# Reading the interface between a minibinder and Mth938 domain-containing protein

Our target was Mth938 domain-containing protein: MSSPEIASLSWGQMKVQGSTKTYKDCKVWPGGSRAWDWRETGTEHSPGVQPADVEEVVKKGVQTLVIGRGMSEALKVPPSTLEYLEKQGIDVRVLQTEQAVKEYNALVAQGVRVGGVFHSTC

Our starting point was this 66-residue minibinder: SRRIVRLLERFRRRMRRQFQRIHQFGHRLLKRAGLMRELERFERDFRAAYDRFEEFIQGLIERFAQ

Predicted structure:
């Protein structure tokens, strides 16, 4: 299963190849995507992305995980989450979301098994 | 009705642009002023306000799409 491209990004709106849904926050992995609902884990901008937020993508089997931390970079990524990903042997890219989408799509084009979690607002 | 749904979708897009502008201004202001505790509260409250708007407008769109 190949990683889907992110077809579009604007403030508060993302579309992913192969999905008819429009996402505000989304998770993407080889073969799929879904809405990233912060209520499932209790995530807030601070202290930020939790291991539980990325675990689903990790379990799909990825070499690289891209984290889009918001259009204004308001979403933090604490050390605990980075340490979790490192222990899984995953190469992590944490970027402002416009840059994150560009990096993610470049990795897709290279044939990397890449996943991501993206925050398209703040 | 299809016409009302299109108007609601246009309204949503316009509002989303305003939410973006308001957030950018508030974020930069509070950050430049060094008001970091207030910035964290702003981010939380702003997201909550935006989420309420999106739920409201989506509910209207679904209602008129039937």

The target site consisted mostly of loops, which carried Trp11, Lys24, His45, Lys76 and Cys122, with Gln13 on a strand and Arg39 on a helix. The binder approached with two helices. The first presented Arg16, Phe19, Gln20 and His23, and the second presented Glu40, Glu43, Phe46, Arg47, Tyr50 and Asp51.

Keep in mind that every structure and every effect on binding came from a model's assessment of the interface, with nothing measured.

## Glu40 to Gln and Glu55 to Ile

The first design changed Glu40 to Gln and Glu55 to Ile, and predicted affinity decreased. Gln40 hydrogen-bonded to the backbone of target Ser46 but gave up the salt bridge to target Lys76. Position 55 lost only a glancing contact with target Arg39. Either mutation could have contributed, and the starting design remained the current lead.

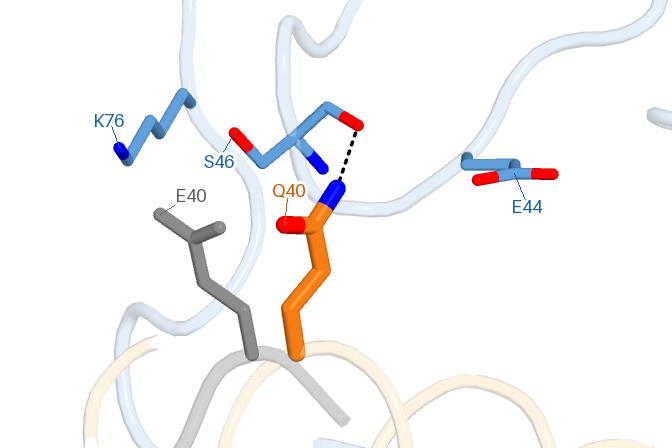
Glu40 to Gln, with the old side chain gray, the new one orange, and target Glu44, Ser46 and Lys76 blue. Throughout, dashed lines are the polar contacts of just the one model drawn; the text counts only contacts that most of the models share.

## Glu40 to Arg

Changing Glu40 to Arg alone was also disfavored by the calculation. The bridge to target Lys76 disappeared, and the arginine merely brushed target Ser46. This suggested that a negative charge was useful beside that lysine.

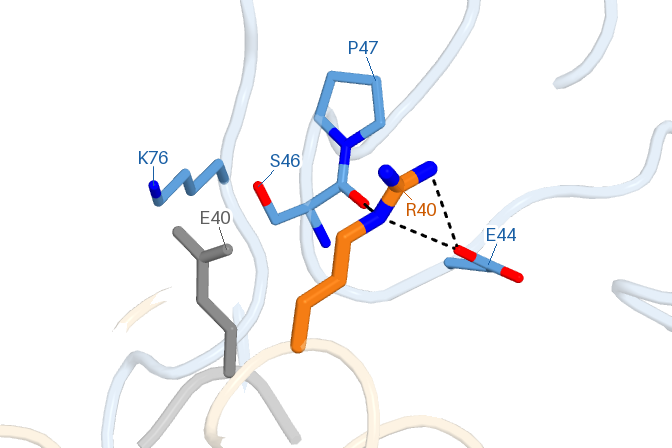
Glu40 to Arg, with target Glu44, Ser46, Pro47 and Lys76.

## Arg12 to Gln and Glu54 to Phe

With Arg12 to Gln on the first helix and Glu54 to Phe on the second, predicted binding was stronger. Neither position held a steady target contact before or after, and binder Arg47 lost both a salt bridge to target Asp25 and a like-charge encounter with target Lys24. The contacts offered no clear explanation, but both mutations entered the current lead.

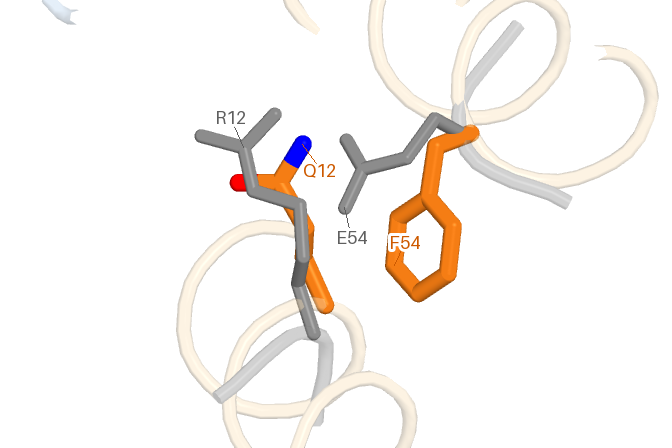
Arg12 to Gln and Glu54 to Phe, with no target residue near enough to draw.

## Glu55 to Arg

Reversing a charge, Glu55 to Arg, was expected to hurt. In the current lead, Glu55 formed a salt bridge with target Arg39. The mutation put two positive charges together, probably turning attraction into repulsion, and it was dropped.

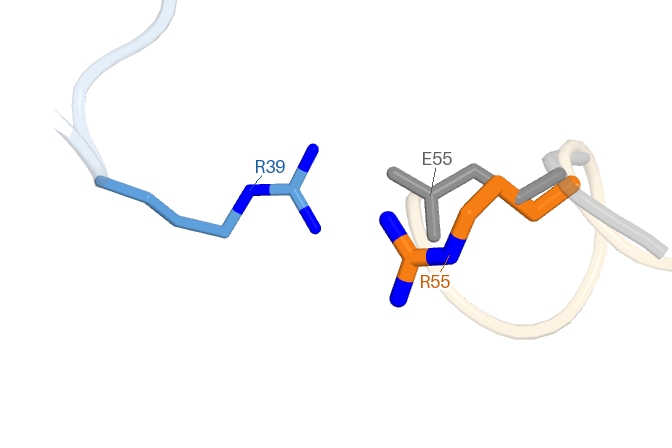
Glu55 to Arg beside target Arg39.

## Tyr50 to Ala

Trimming Tyr50 to Ala left predicted affinity about the same. The ring had rested against target Trp11, Lys24 and Thr121, whereas alanine hardly reached Trp11. However, the binder shifted, and its Arg16 and Phe19 made new contacts with that tryptophan, perhaps compensating. The current lead kept Tyr50.

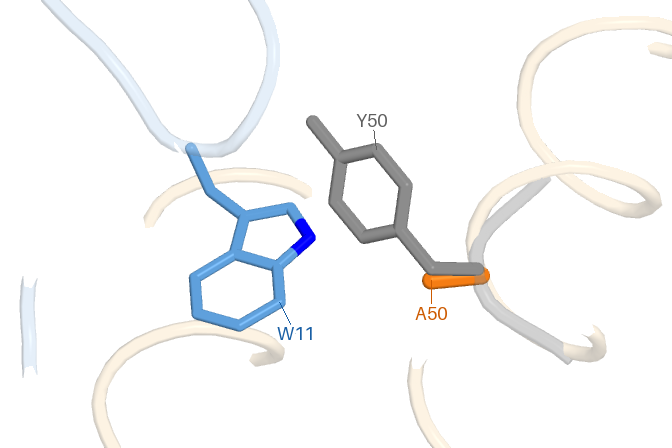
Tyr50 to Ala near target Trp11, with the old binder laid onto the new pose.

## Tyr50 to Glu and Glu55 to Arg

Combining Tyr50 to Glu with Glu55 to Arg made predicted binding far weaker. The binder could not be placed reliably, so there were no new contacts to interpret. Arg55 alone had cost less, which suggested an added penalty for putting a charge where the ring had met target Trp11. Neither mutation was kept.

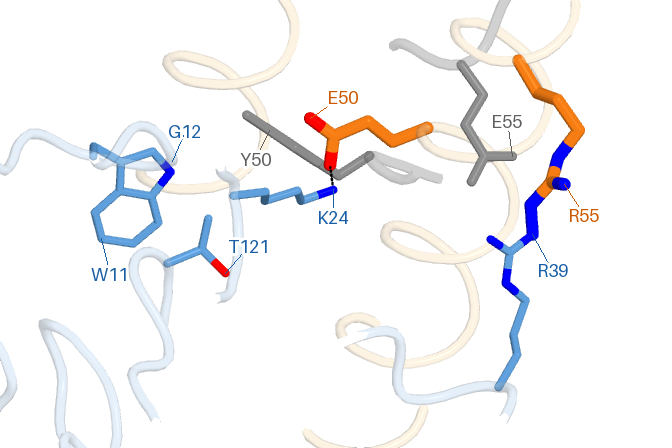
Tyr50 to Glu and Glu55 to Arg, with target Trp11, Gly12, Lys24, Arg39 and Thr121.

## Phe19 to Trp and Asp51 to Leu

The design carrying Phe19 to Trp and Asp51 to Leu was far inferior by the score, and its pose was also uncertain. Leucine could not preserve the salt bridge from Asp51 to target Lys24, and a larger ring at 19 might have crowded target Trp11. These possibilities could not be separated, and the current lead stood.

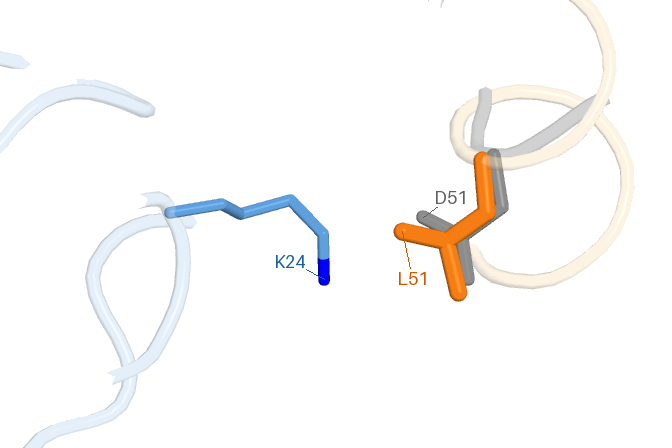
Asp51 to Leu near target Lys24, with the variant laid onto the earlier design's pose.

## Arg47 to Asp

When Arg47 was changed to Asp, predicted affinity increased greatly. Arginine had leaned on target Trp38 and His45. Aspartate kept the His45 contact, formed a salt bridge with target Lys24, hydrogen-bonded to Thr121 and touched Cys122. Binder Tyr50 also gained a hydrogen bond to the backbone of target Gly12.

The short acidic side chain apparently suited this spot well enough to outweigh the like charge of nearby target Asp25. This design became the current lead.

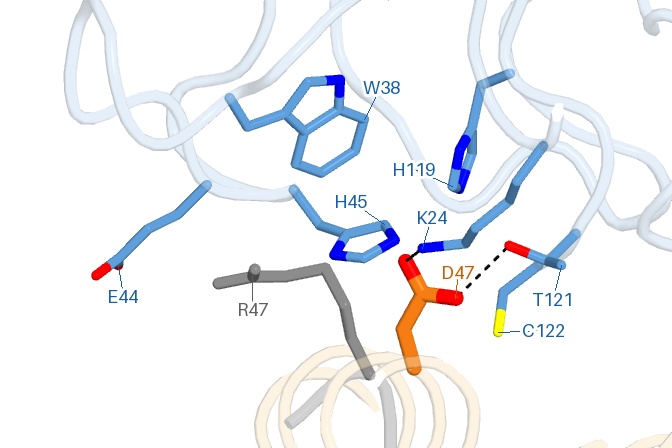
Arg47 to Asp among target Lys24, Trp38, His45, Thr121 and Cys122.

## Glu40 to Ala

Predicted binding weakened with Glu40 to Ala. Alanine lost the salt bridge to target Lys76 and found no steady partner. Because it introduced no opposing charge, the result pointed to the value of the bridge itself, and Glu40 stayed.

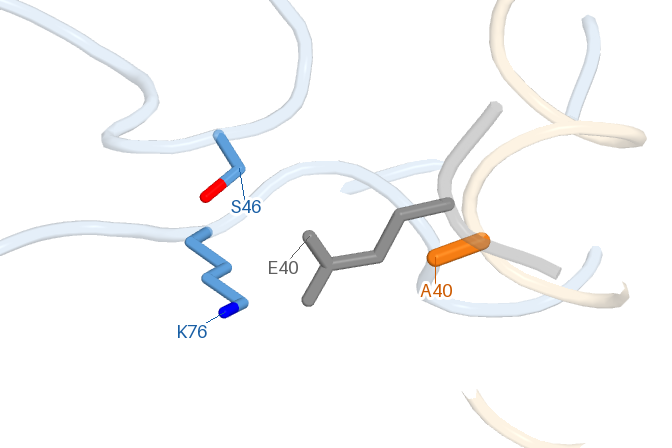
Glu40 to Ala, with target Ser46 and Lys76.

## Arg16 to His and Glu40 to Ile

The calculation strongly disfavored Arg16 to His together with Glu40 to Ile. Arg16 had lain against target Gly12 and Gln13, while histidine contacted Gln13 and Trp11 and hydrogen-bonded to the latter's backbone. Ile40 lost the bridge to target Lys76. That loss probably contributed, though it need not explain the whole drop. Both mutations were discarded.

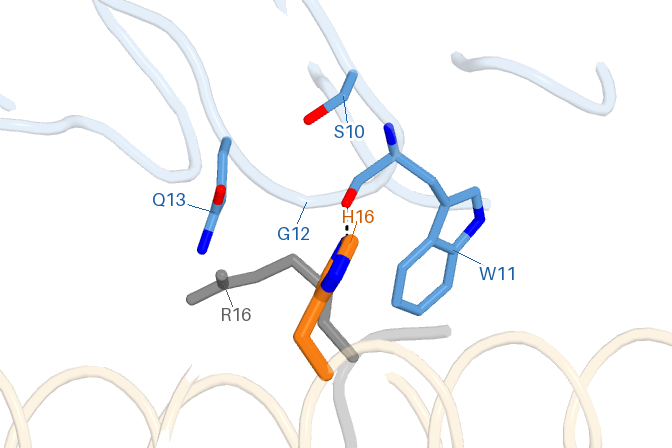
Arg16 to His, with target Ser10, Trp11, Gly12 and Gln13.

## Arg16 to Ile and Asp47 to His

Pairing Arg16 to Ile with Asp47 to His decreased predicted affinity. Ile16 settled against target Trp11 and Gln13. His47 hydrogen-bonded to target Lys24 but lacked aspartate's salt bridge and its hydrogen bond to target Thr121. Losing the acid was a plausible cause, though not an isolated one, and the current lead was retained.

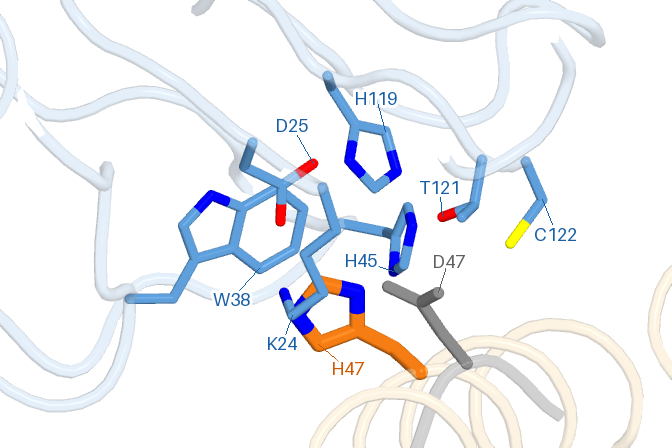
Asp47 to His among target Lys24, Asp25, Trp38, His45 and Thr121.

## His23 to Met and Phe46 to Asp

Mutating His23 to Met and Phe46 to Asp gave a design roughly level by the score. Methionine preserved histidine's contacts with target Trp11 and Cys122. Asp46 lost the phenylalanine's contact with Trp11, while binder Phe19 gained one, possibly offsetting the loss. The pair was not carried forward.

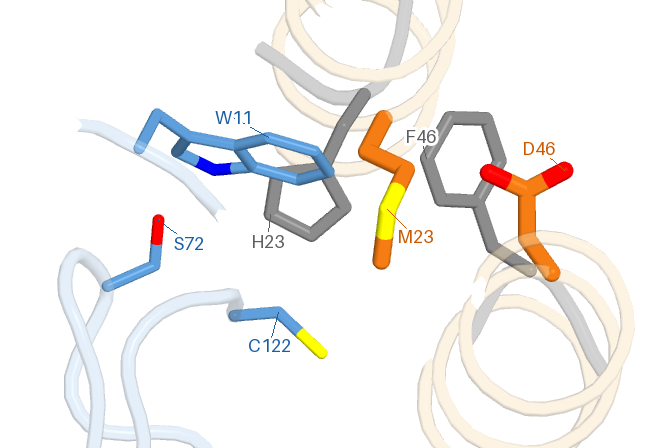
His23 to Met and Phe46 to Asp, with target Trp11, Ser72 and Cys122.

## His23 to Tyr and Glu40 to Arg

Predicted binding was essentially unchanged by His23 to Tyr with Glu40 to Arg. Tyrosine stayed against target Trp11 and Cys122 and also reached Ser72, while Arg40 forfeited the bridge to target Lys76. Since Arg40 alone had been unfavorable in an earlier background, the larger ring may have compensated. The current lead did not change.

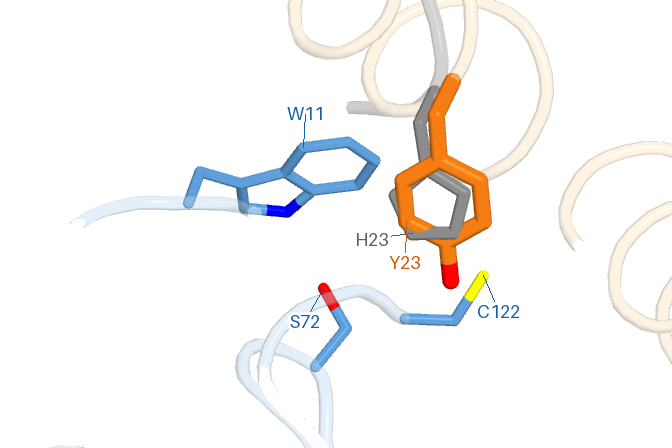
His23 to Tyr, with target Trp11, Ser72 and Cys122.

## Arg16 to Ser

Shortening Arg16 to Ser was expected to help. Arginine had contacted target Gly12 and Gln13, and serine only grazed Trp11 and Gln13. The gains appeared elsewhere: binder Gln12, Phe19 and Tyr50 now met target Gln13, Trp11 and Gly12, respectively. A small side chain may have let them settle closer, and Ser16 joined the current lead.

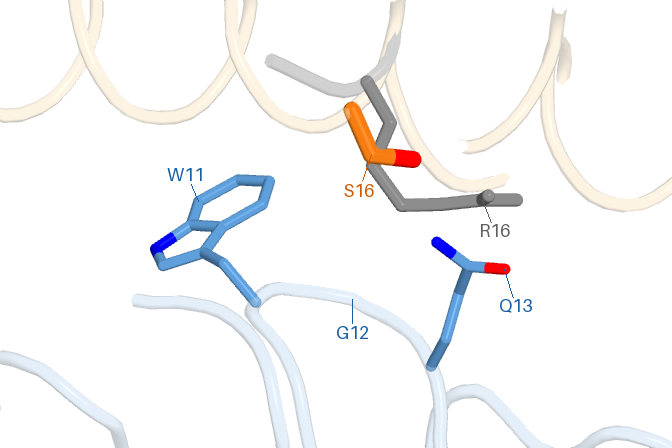
Arg16 to Ser, with target Trp11, Gly12 and Gln13.

## Phe46 to Leu and Asp51 to Tyr

A design with Phe46 to Leu and Asp51 to Tyr was superior by the score. Leucine made lighter contact with target Trp11 than phenylalanine had. Tyr51 kept aspartate's contact with target Lys24 and extended to Arg39, adding packing and a hydrogen bond. On the first helix, His23 gained hydrogen bonds to target Trp11 and Ser72, and binder His27 reached that serine. Both mutations entered the current lead, their separate contributions unknown.

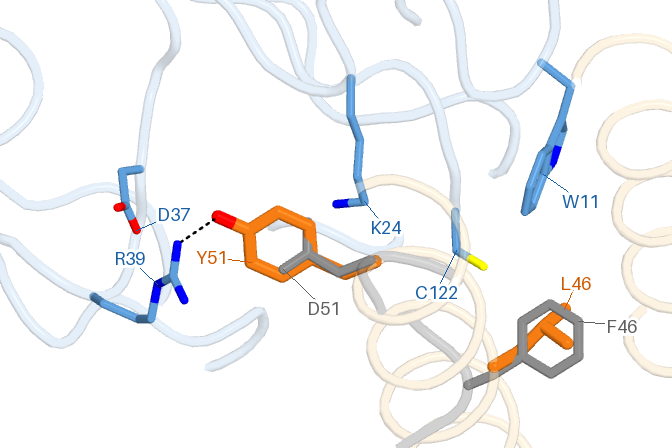
Asp51 to Tyr and Phe46 to Leu, with target Trp11, Lys24, Asp37, Arg39 and Cys122.

## Arg13 to Glu and Tyr51 to Asp

Changing Arg13 to Glu and Tyr51 to Asp made little difference to predicted affinity. Either residue at 13 only skimmed target Gln13. Asp51 gave up the contacts with target Arg39 for a salt bridge to Lys24, close to the like charge of Asp25. This may have been an even trade, and neither mutation was adopted.

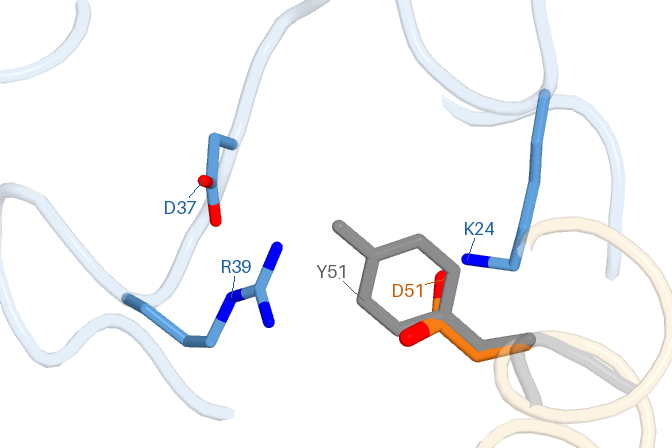
Tyr51 to Asp, with target Lys24, Asp37 and Arg39.

## What the target asked of a binder

The best design overall had this sequence: SRRIVRLLERFQRRMSRQFQRIHQFGHRLLKRAGLMRELERFERDLDAAYYRFFEFIQGLIERFAQ

It carried Arg12 to Gln, Arg16 to Ser, Phe46 to Leu, Arg47 to Asp, Asp51 to Tyr and Glu54 to Phe. Its predicted binding was far stronger than at the start, and its interface was modelled with confidence.

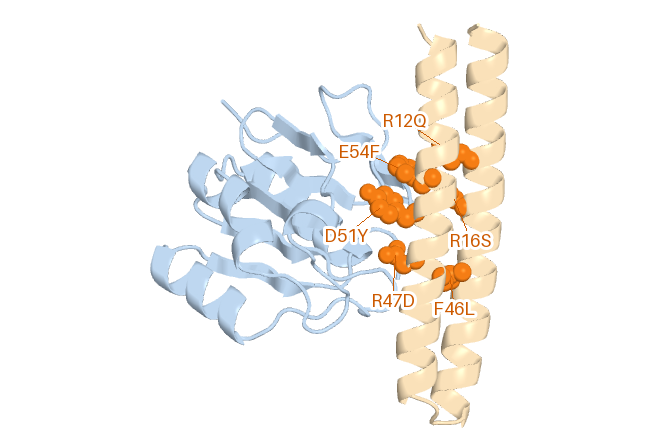
The final complex, with the target pale blue, the binder pale orange and side chains that differ from the start as orange spheres.

Above all, the predictions favored acids along the binder's second helix facing the target's positive charges: Glu40 at Lys76, Asp47 at Lys24 and Glu55 at Arg39. Aspartate at 47 gave the largest gain from a single mutation.

Around target Trp11, the favored design placed binder Phe19, Gln20, His23 and Tyr50, with a small serine at 16. Binder Tyr51 and Phe54 both ended up against target Lys24, although neither was tested alone. Positions 23 and 46 appeared tolerant, and designs with tyrosine or aspartate at 51 fared similarly.

The predictions argued against removing or reversing the three acidic charges, against combining Trp19 with Leu51, and probably against an acid at 50, even though alanine was tolerated there. They favored a binder with uncharged packing around target Trp11 and acidic partners for the target's basic residues.